# Designing a minibinder against Nostoc FliS

The target was the flagellar protein FliS from Nostoc.

Target sequence: MNDFTQTFLLRQEAQANLDNLVSNLQTIQTLLQEGQSPTIENIIKESIYLIEKIMPNLAFDNALKLTYLVRFLVNCLLDLETISSDTDKINQTIQEITIWHDTVITIFQSN

Starting minibinder: MPHKELLELYAKLAEQATTPEEKEQGRFLAFVVHRWEHGPPESPDETPEQREARAQLKVLQAL

Everything said here about binding, structures and outcomes alike, was computed rather than measured.

## Step 1: L9V + F28I

L9V + F28I was predicted to be helpful and became the working design. In binder helix 1, L9 had packed against target M55, while the shorter, branched V9 met both M55 and P56. In helix 2, F28 had rested on target R71, which I28 only grazed. Binder Q56 also lost its hydrogen bonds to target R71 and N75. The better fit of valine may have outweighed these losses.

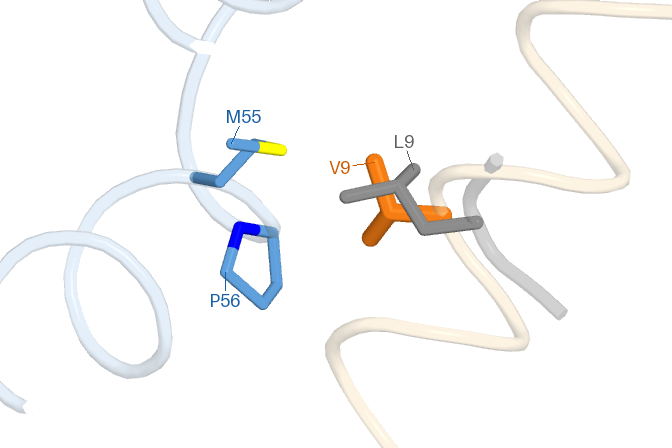
L9V beside target M55 and P56, with the old side chain gray, the new one orange and target residues blue. In every panel, a dashed line is a polar contact in that particular model; a bond that most other predictions lack is treated as absent in the text.

## Step 2: E5R + I28V

The predicted effect of E5R + I28V was strongly negative. E5, in binder helix 1, had brushed target E52 and P56, and I28 had brushed target R71. The variant had no reliable binding pose, and such faint contacts do little to explain why.

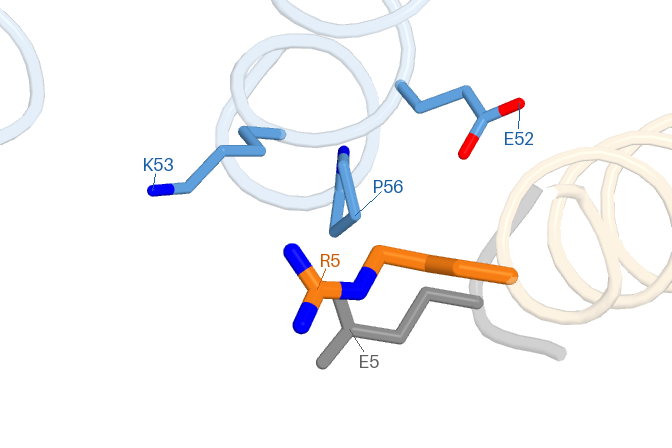
E5R near target E52, K53 and P56.

## Step 3: Q16Y + E52D + A55S

This trio was far inferior by the score, and its placement was uncertain. Q16, in binder helix 1, had packed on target F60. In helix 3, A55 had skimmed target V74 and L78, while E52 formed a salt bridge with target R71 and a hydrogen bond with N75. The shorter aspartate may have missed those partners, though either other mutation could share the blame.

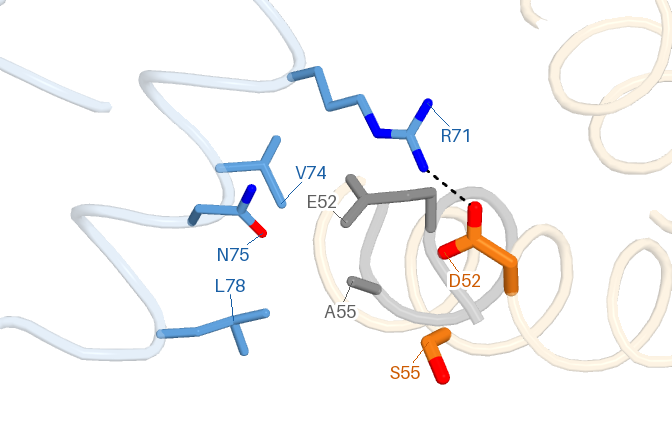
E52D and A55S with target R71, V74, N75 and L78.

## Step 4: V9Q

V9Q was predicted to be very harmful. Binder Q9 still touched target M55 but lost P56. The original leucine had also packed only on M55, so the likelier problem was a polar amide on a hydrophobic patch.

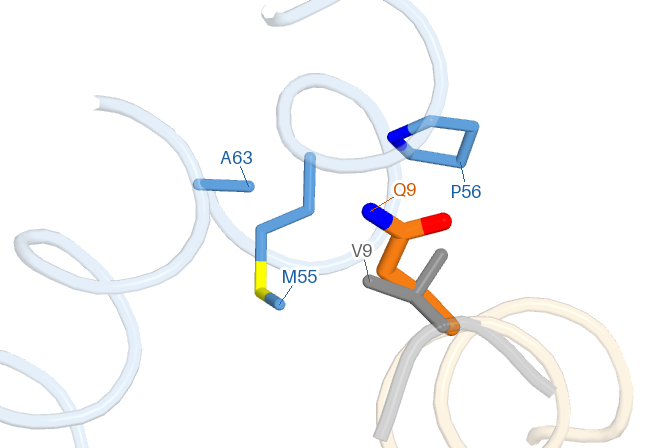
V9Q with target M55, P56 and A63.

## Step 5: A17Q

For A17Q, the predicted effect was sharply negative, with no dependable pose. A17, in the loop after binder helix 1, had only light contact with target F60. Glutamine may have been too large there, but the contacts did not establish a cause.

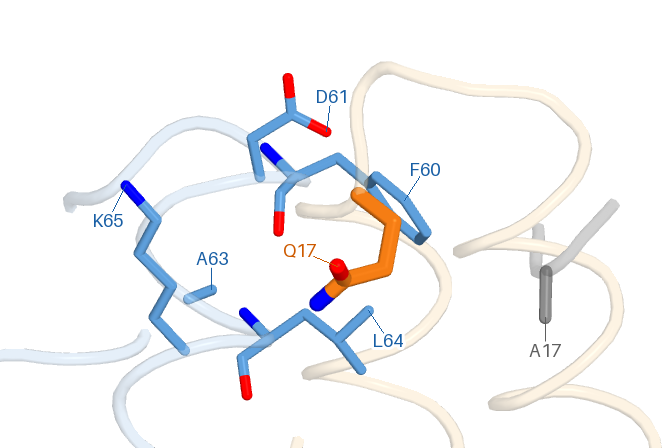
A17Q, laid onto the earlier pose, near target F60, D61 and L64.

## Step 6: L29V + L60A

L29V + L60A proved much inferior by the score and could not be placed reliably. L29, in binder helix 2, had packed on target T67, and L60, in helix 3, had grazed target I48 and E52. Trimming both leucines plausibly left gaps at the interface or within the binder.

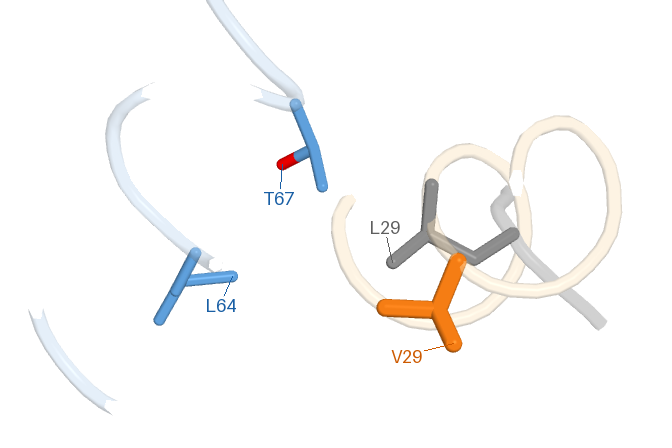
L29V beside target L64 and T67.

## Step 7: I28M + A55G + K58F

Together, these mutations were predicted to be highly harmful, leaving the pose unresolved. Binder I28 and A55 had made only glancing contacts, while K58, in helix 3, had packed on target L78. Glycine can destabilize a helix and a rigid ring may not fit where lysine did, but neither idea was tested alone.

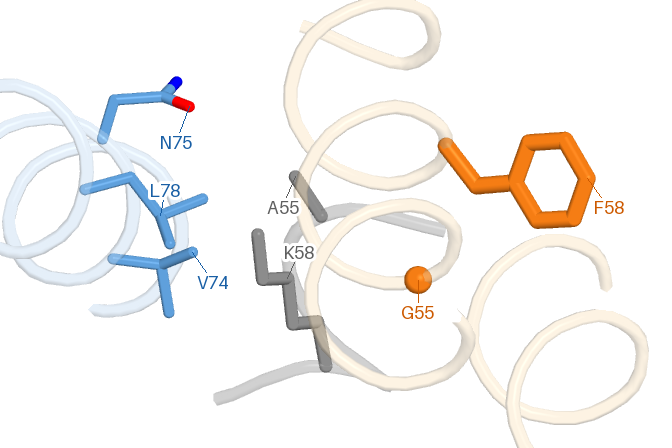
K58F and A55G, laid onto the earlier pose, with target V74, N75 and L78.

## Step 8: L13F + E22R + V59K

The predicted effect was heavily negative, and no convincing complex emerged. L13, in binder helix 1, had nestled among target F60, A63 and L64. E22, in helix 2, had packed on F60 and L64 near the like charge of target D61. V59, in helix 3, had met target V74, L77 and L78. Arginine might have suited D61, but phenylalanine risked crowding one hydrophobic patch and lysine brought a charge to another.

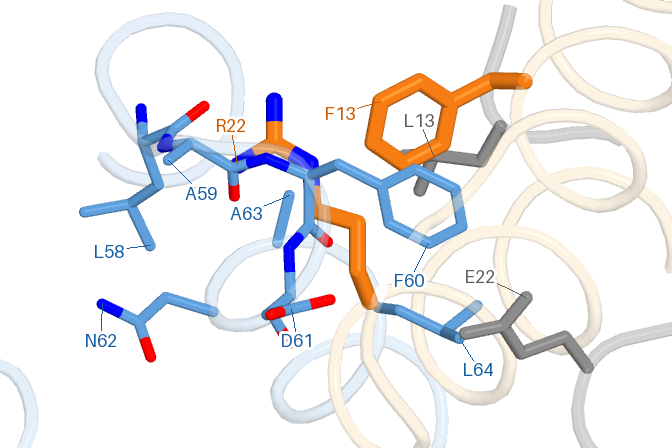
L13F and E22R, laid onto the earlier pose, near target F60, D61, A63 and L64.

## Step 9: I28F

I28F was superior by the score and joined the working design. The restored ring packed on target R71 again, and binder Q56 regained its hydrogen bonds to the R71 backbone and N75. Binder Y10 and V59 lost contact with target M55 and L77, respectively. A flat aromatic face probably suited arginine better than branched isoleucine did. With only L9V now differing from the start, the gain in step 1 could be credited to valine.

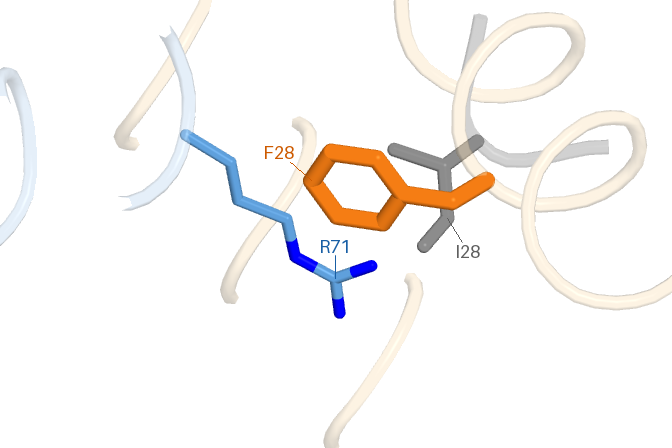
I28F against target R71.

## Step 10: Q16I + Q25Y

Q16I + Q25Y was predicted to be severely harmful and gave no trustworthy pose. Binder Q16 had leaned on target F60. Q25, in helix 2, had packed on target L64 and Y68 while hydrogen bonding to T67 and R71. A bulky tyrosine was unlikely to reproduce those bonds, though Q16I may also have contributed.

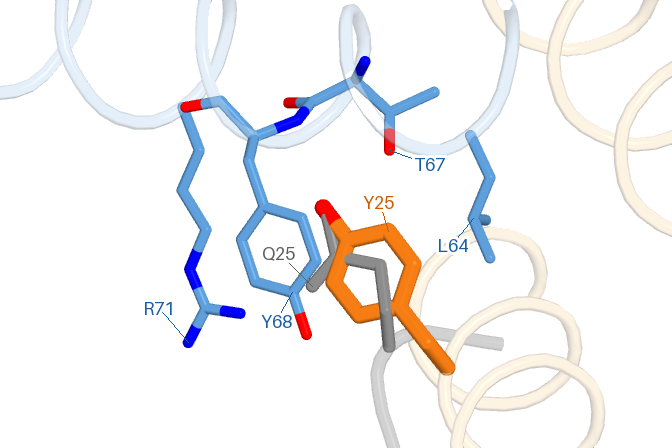
Q25Y, laid onto the earlier pose, among target L64, T67, Y68 and R71.

## Step 11: F28R

F28R had a large negative predicted effect, and the binder's position became uncertain. The mutation replaced the ring lying on target R71 with a second positive charge, so repulsion was a plausible cause.

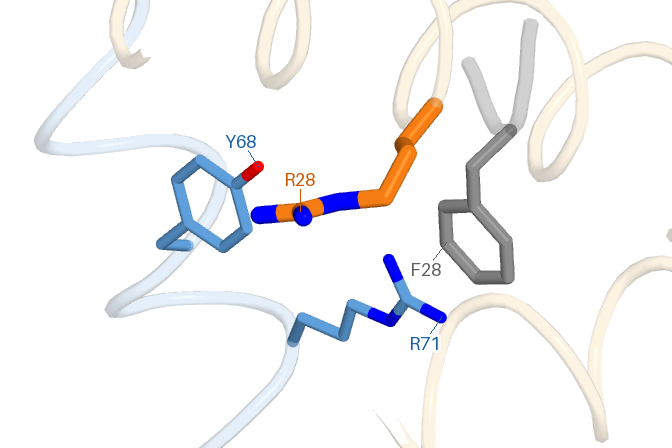
F28R, laid onto the earlier pose, near target Y68 and R71.

## Step 12: E22K + F28Y

This pair was inferior by the score. Binder K22 kept the packing on target F60 and L64 and turned a like-charge encounter with D61 into a salt bridge. Y28 still packed on target R71, which gained a salt bridge from binder E24. These contacts looked favorable and did not explain the decline, a reminder that extra salt bridges need not improve a design.

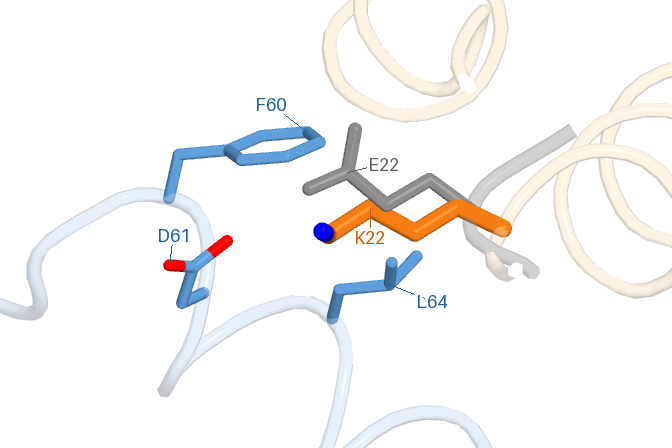
E22K with target F60, D61 and L64.

## Step 13: Y10D

Y10D was predicted to be very harmful, with no settled pose. Y10, in binder helix 1, had packed on target T67. A short, charged aspartate probably could not fill the space the ring left.

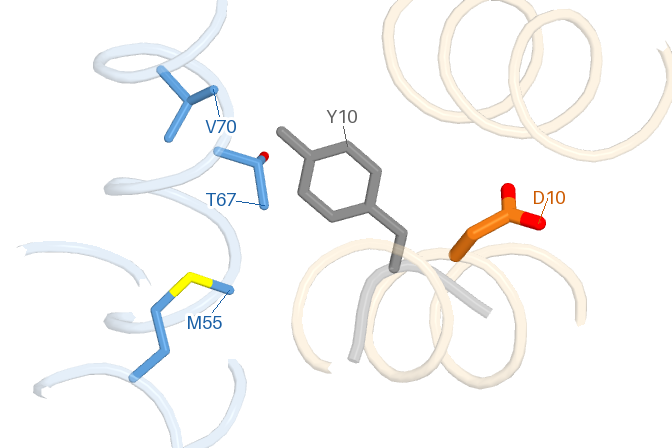
Y10D near target M55, T67 and V70.

## Step 14: F28N

By the score, F28N was greatly inferior, and its binding mode was unclear. The small, polar asparagine offered little of the surface that binder F28 had laid against target R71. Since it was neutral, the result suggested that avoiding repulsion was not enough here.

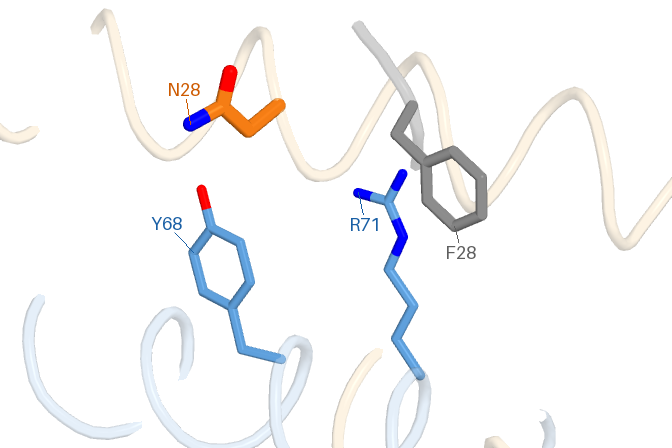
F28N, laid onto the earlier pose, near target Y68 and R71.

## Step 15: V59Q

The predicted effect of V59Q was strongly negative, and no reliable pose was found. Binder V59 had packed on target V74 and L78, which offered no side-chain partner for an amide. This patch appeared to need a nonpolar residue, consistent with the variant carrying V59K in step 8.

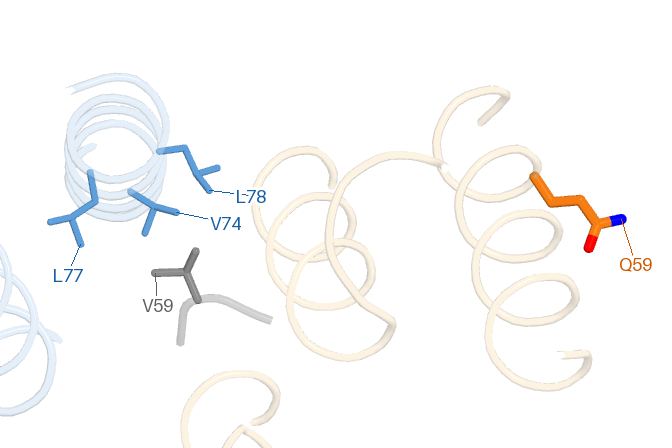
V59Q, laid onto the earlier pose, with target V74, L77 and L78.

## Step 16: E52N + L63R

E52N + L63R was predicted to be highly harmful and left the placement in doubt. Asparagine removed the charge with which binder E52 had paired with target R71. At the binder's C terminus, L63 had packed on target K45 and I48, so arginine risked repulsion from K45. Either change could have been responsible.

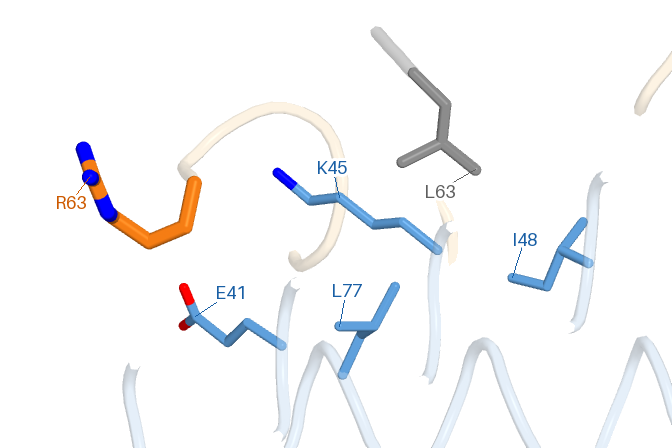
L63R, laid onto the earlier pose, near target E41, K45, I48 and L77.

## Step 17: F28W + V59K

F28W + V59K was far inferior by the score and yielded no credible pose. Tryptophan enlarged the ring facing target R71, while lysine again put a charge against target V74 and L78. Given the V59Q result, lysine was a sufficient suspect, so tryptophan could not be judged separately.

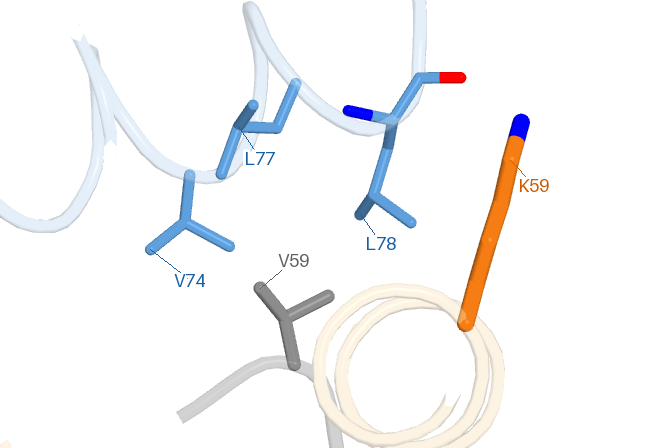
V59K, laid onto the earlier pose, with target V74, L77 and L78.

## Step 18: F31D + P40V + L63M

These mutations were predicted to be helpful, and all entered the working design. Binder positions 31, in helix 2, and 40, in a loop, had no consistent target contact before or after. M63 kept leucine's packing on target K45 and I48, reached Y49 as well, and hydrogen bonded to Y49 through its own backbone. Binder E49 gained a salt bridge with target R71, while binder Q56 lost its contacts with R71 and N75. Flexible methionine offered the most direct explanation, but the other mutations may have acted through the fold.

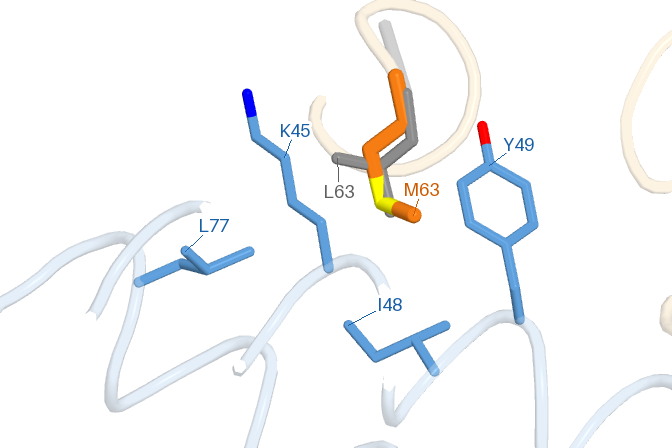
L63M with target K45, I48, Y49 and L77.

## Step 19: E22Q + F28A

For E22Q + F28A, the predicted effect was steeply negative. Binder Q22 removed the like charge near target D61 and kept L64, but lost F60. A28 no longer held contact with the target. Binder L6 gained target V70, but V9, L13 and Q25 lost target P56, A63 and L64, respectively. Removing the ring may have loosened the wider interface, although E22Q was not tested separately.

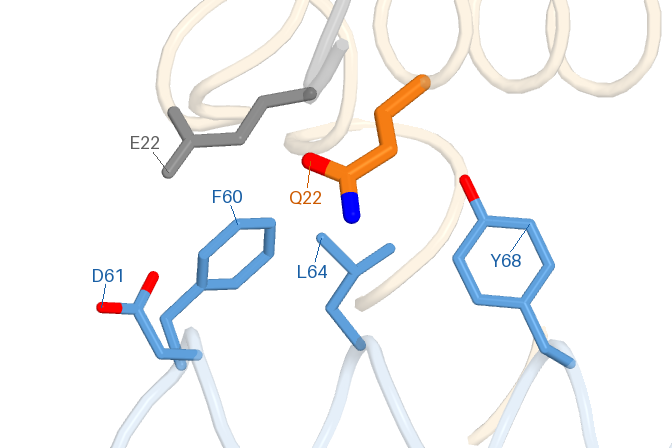
E22Q near target F60, D61, L64 and Y68.

## What FliS wants from a binder

The best design came from step 18 and carried L9V + F31D + P40V + L63M. It was far superior to the start by the score, with a confidently predicted interface.

Final sequence: MPHKELLEVYAKLAEQATTPEEKEQGRFLADVVHRWEHGVPESPDETPEQREARAQLKVLQAM

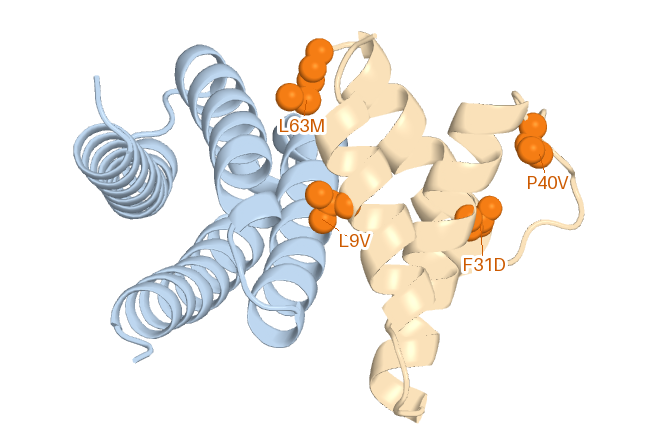
The final complex, with the target pale blue, the binder pale orange and side chains differing from the start as orange spheres.

The predictions favored nonpolar side chains on the target's hydrophobic patches: binder V9 on M55 and P56, and binder V59 on V74 and L78. Glutamine fared very poorly at both positions. Binder Y10 on target T67 appeared to need its ring, at least compared with aspartate. The best design also kept L13 against target F60, A63 and L64 and L29 against T67, and placed M63 against K45, I48 and Y49, though these positions were changed only in combinations.

Target R71 was the polar center of the modelled interface. It received salt bridges from binder E49 and E52, a hydrogen bond from Q25 and packing from F28. In direct comparisons at position 28, phenylalanine outperformed isoleucine and far outperformed arginine and asparagine.

Overall, the predictions favored preserving this network around R71 and keeping polar or charged groups off the hydrophobic patches. They gave no support for replacing binder E22 just to relieve its like charge with target D61, although every such replacement came with other mutations.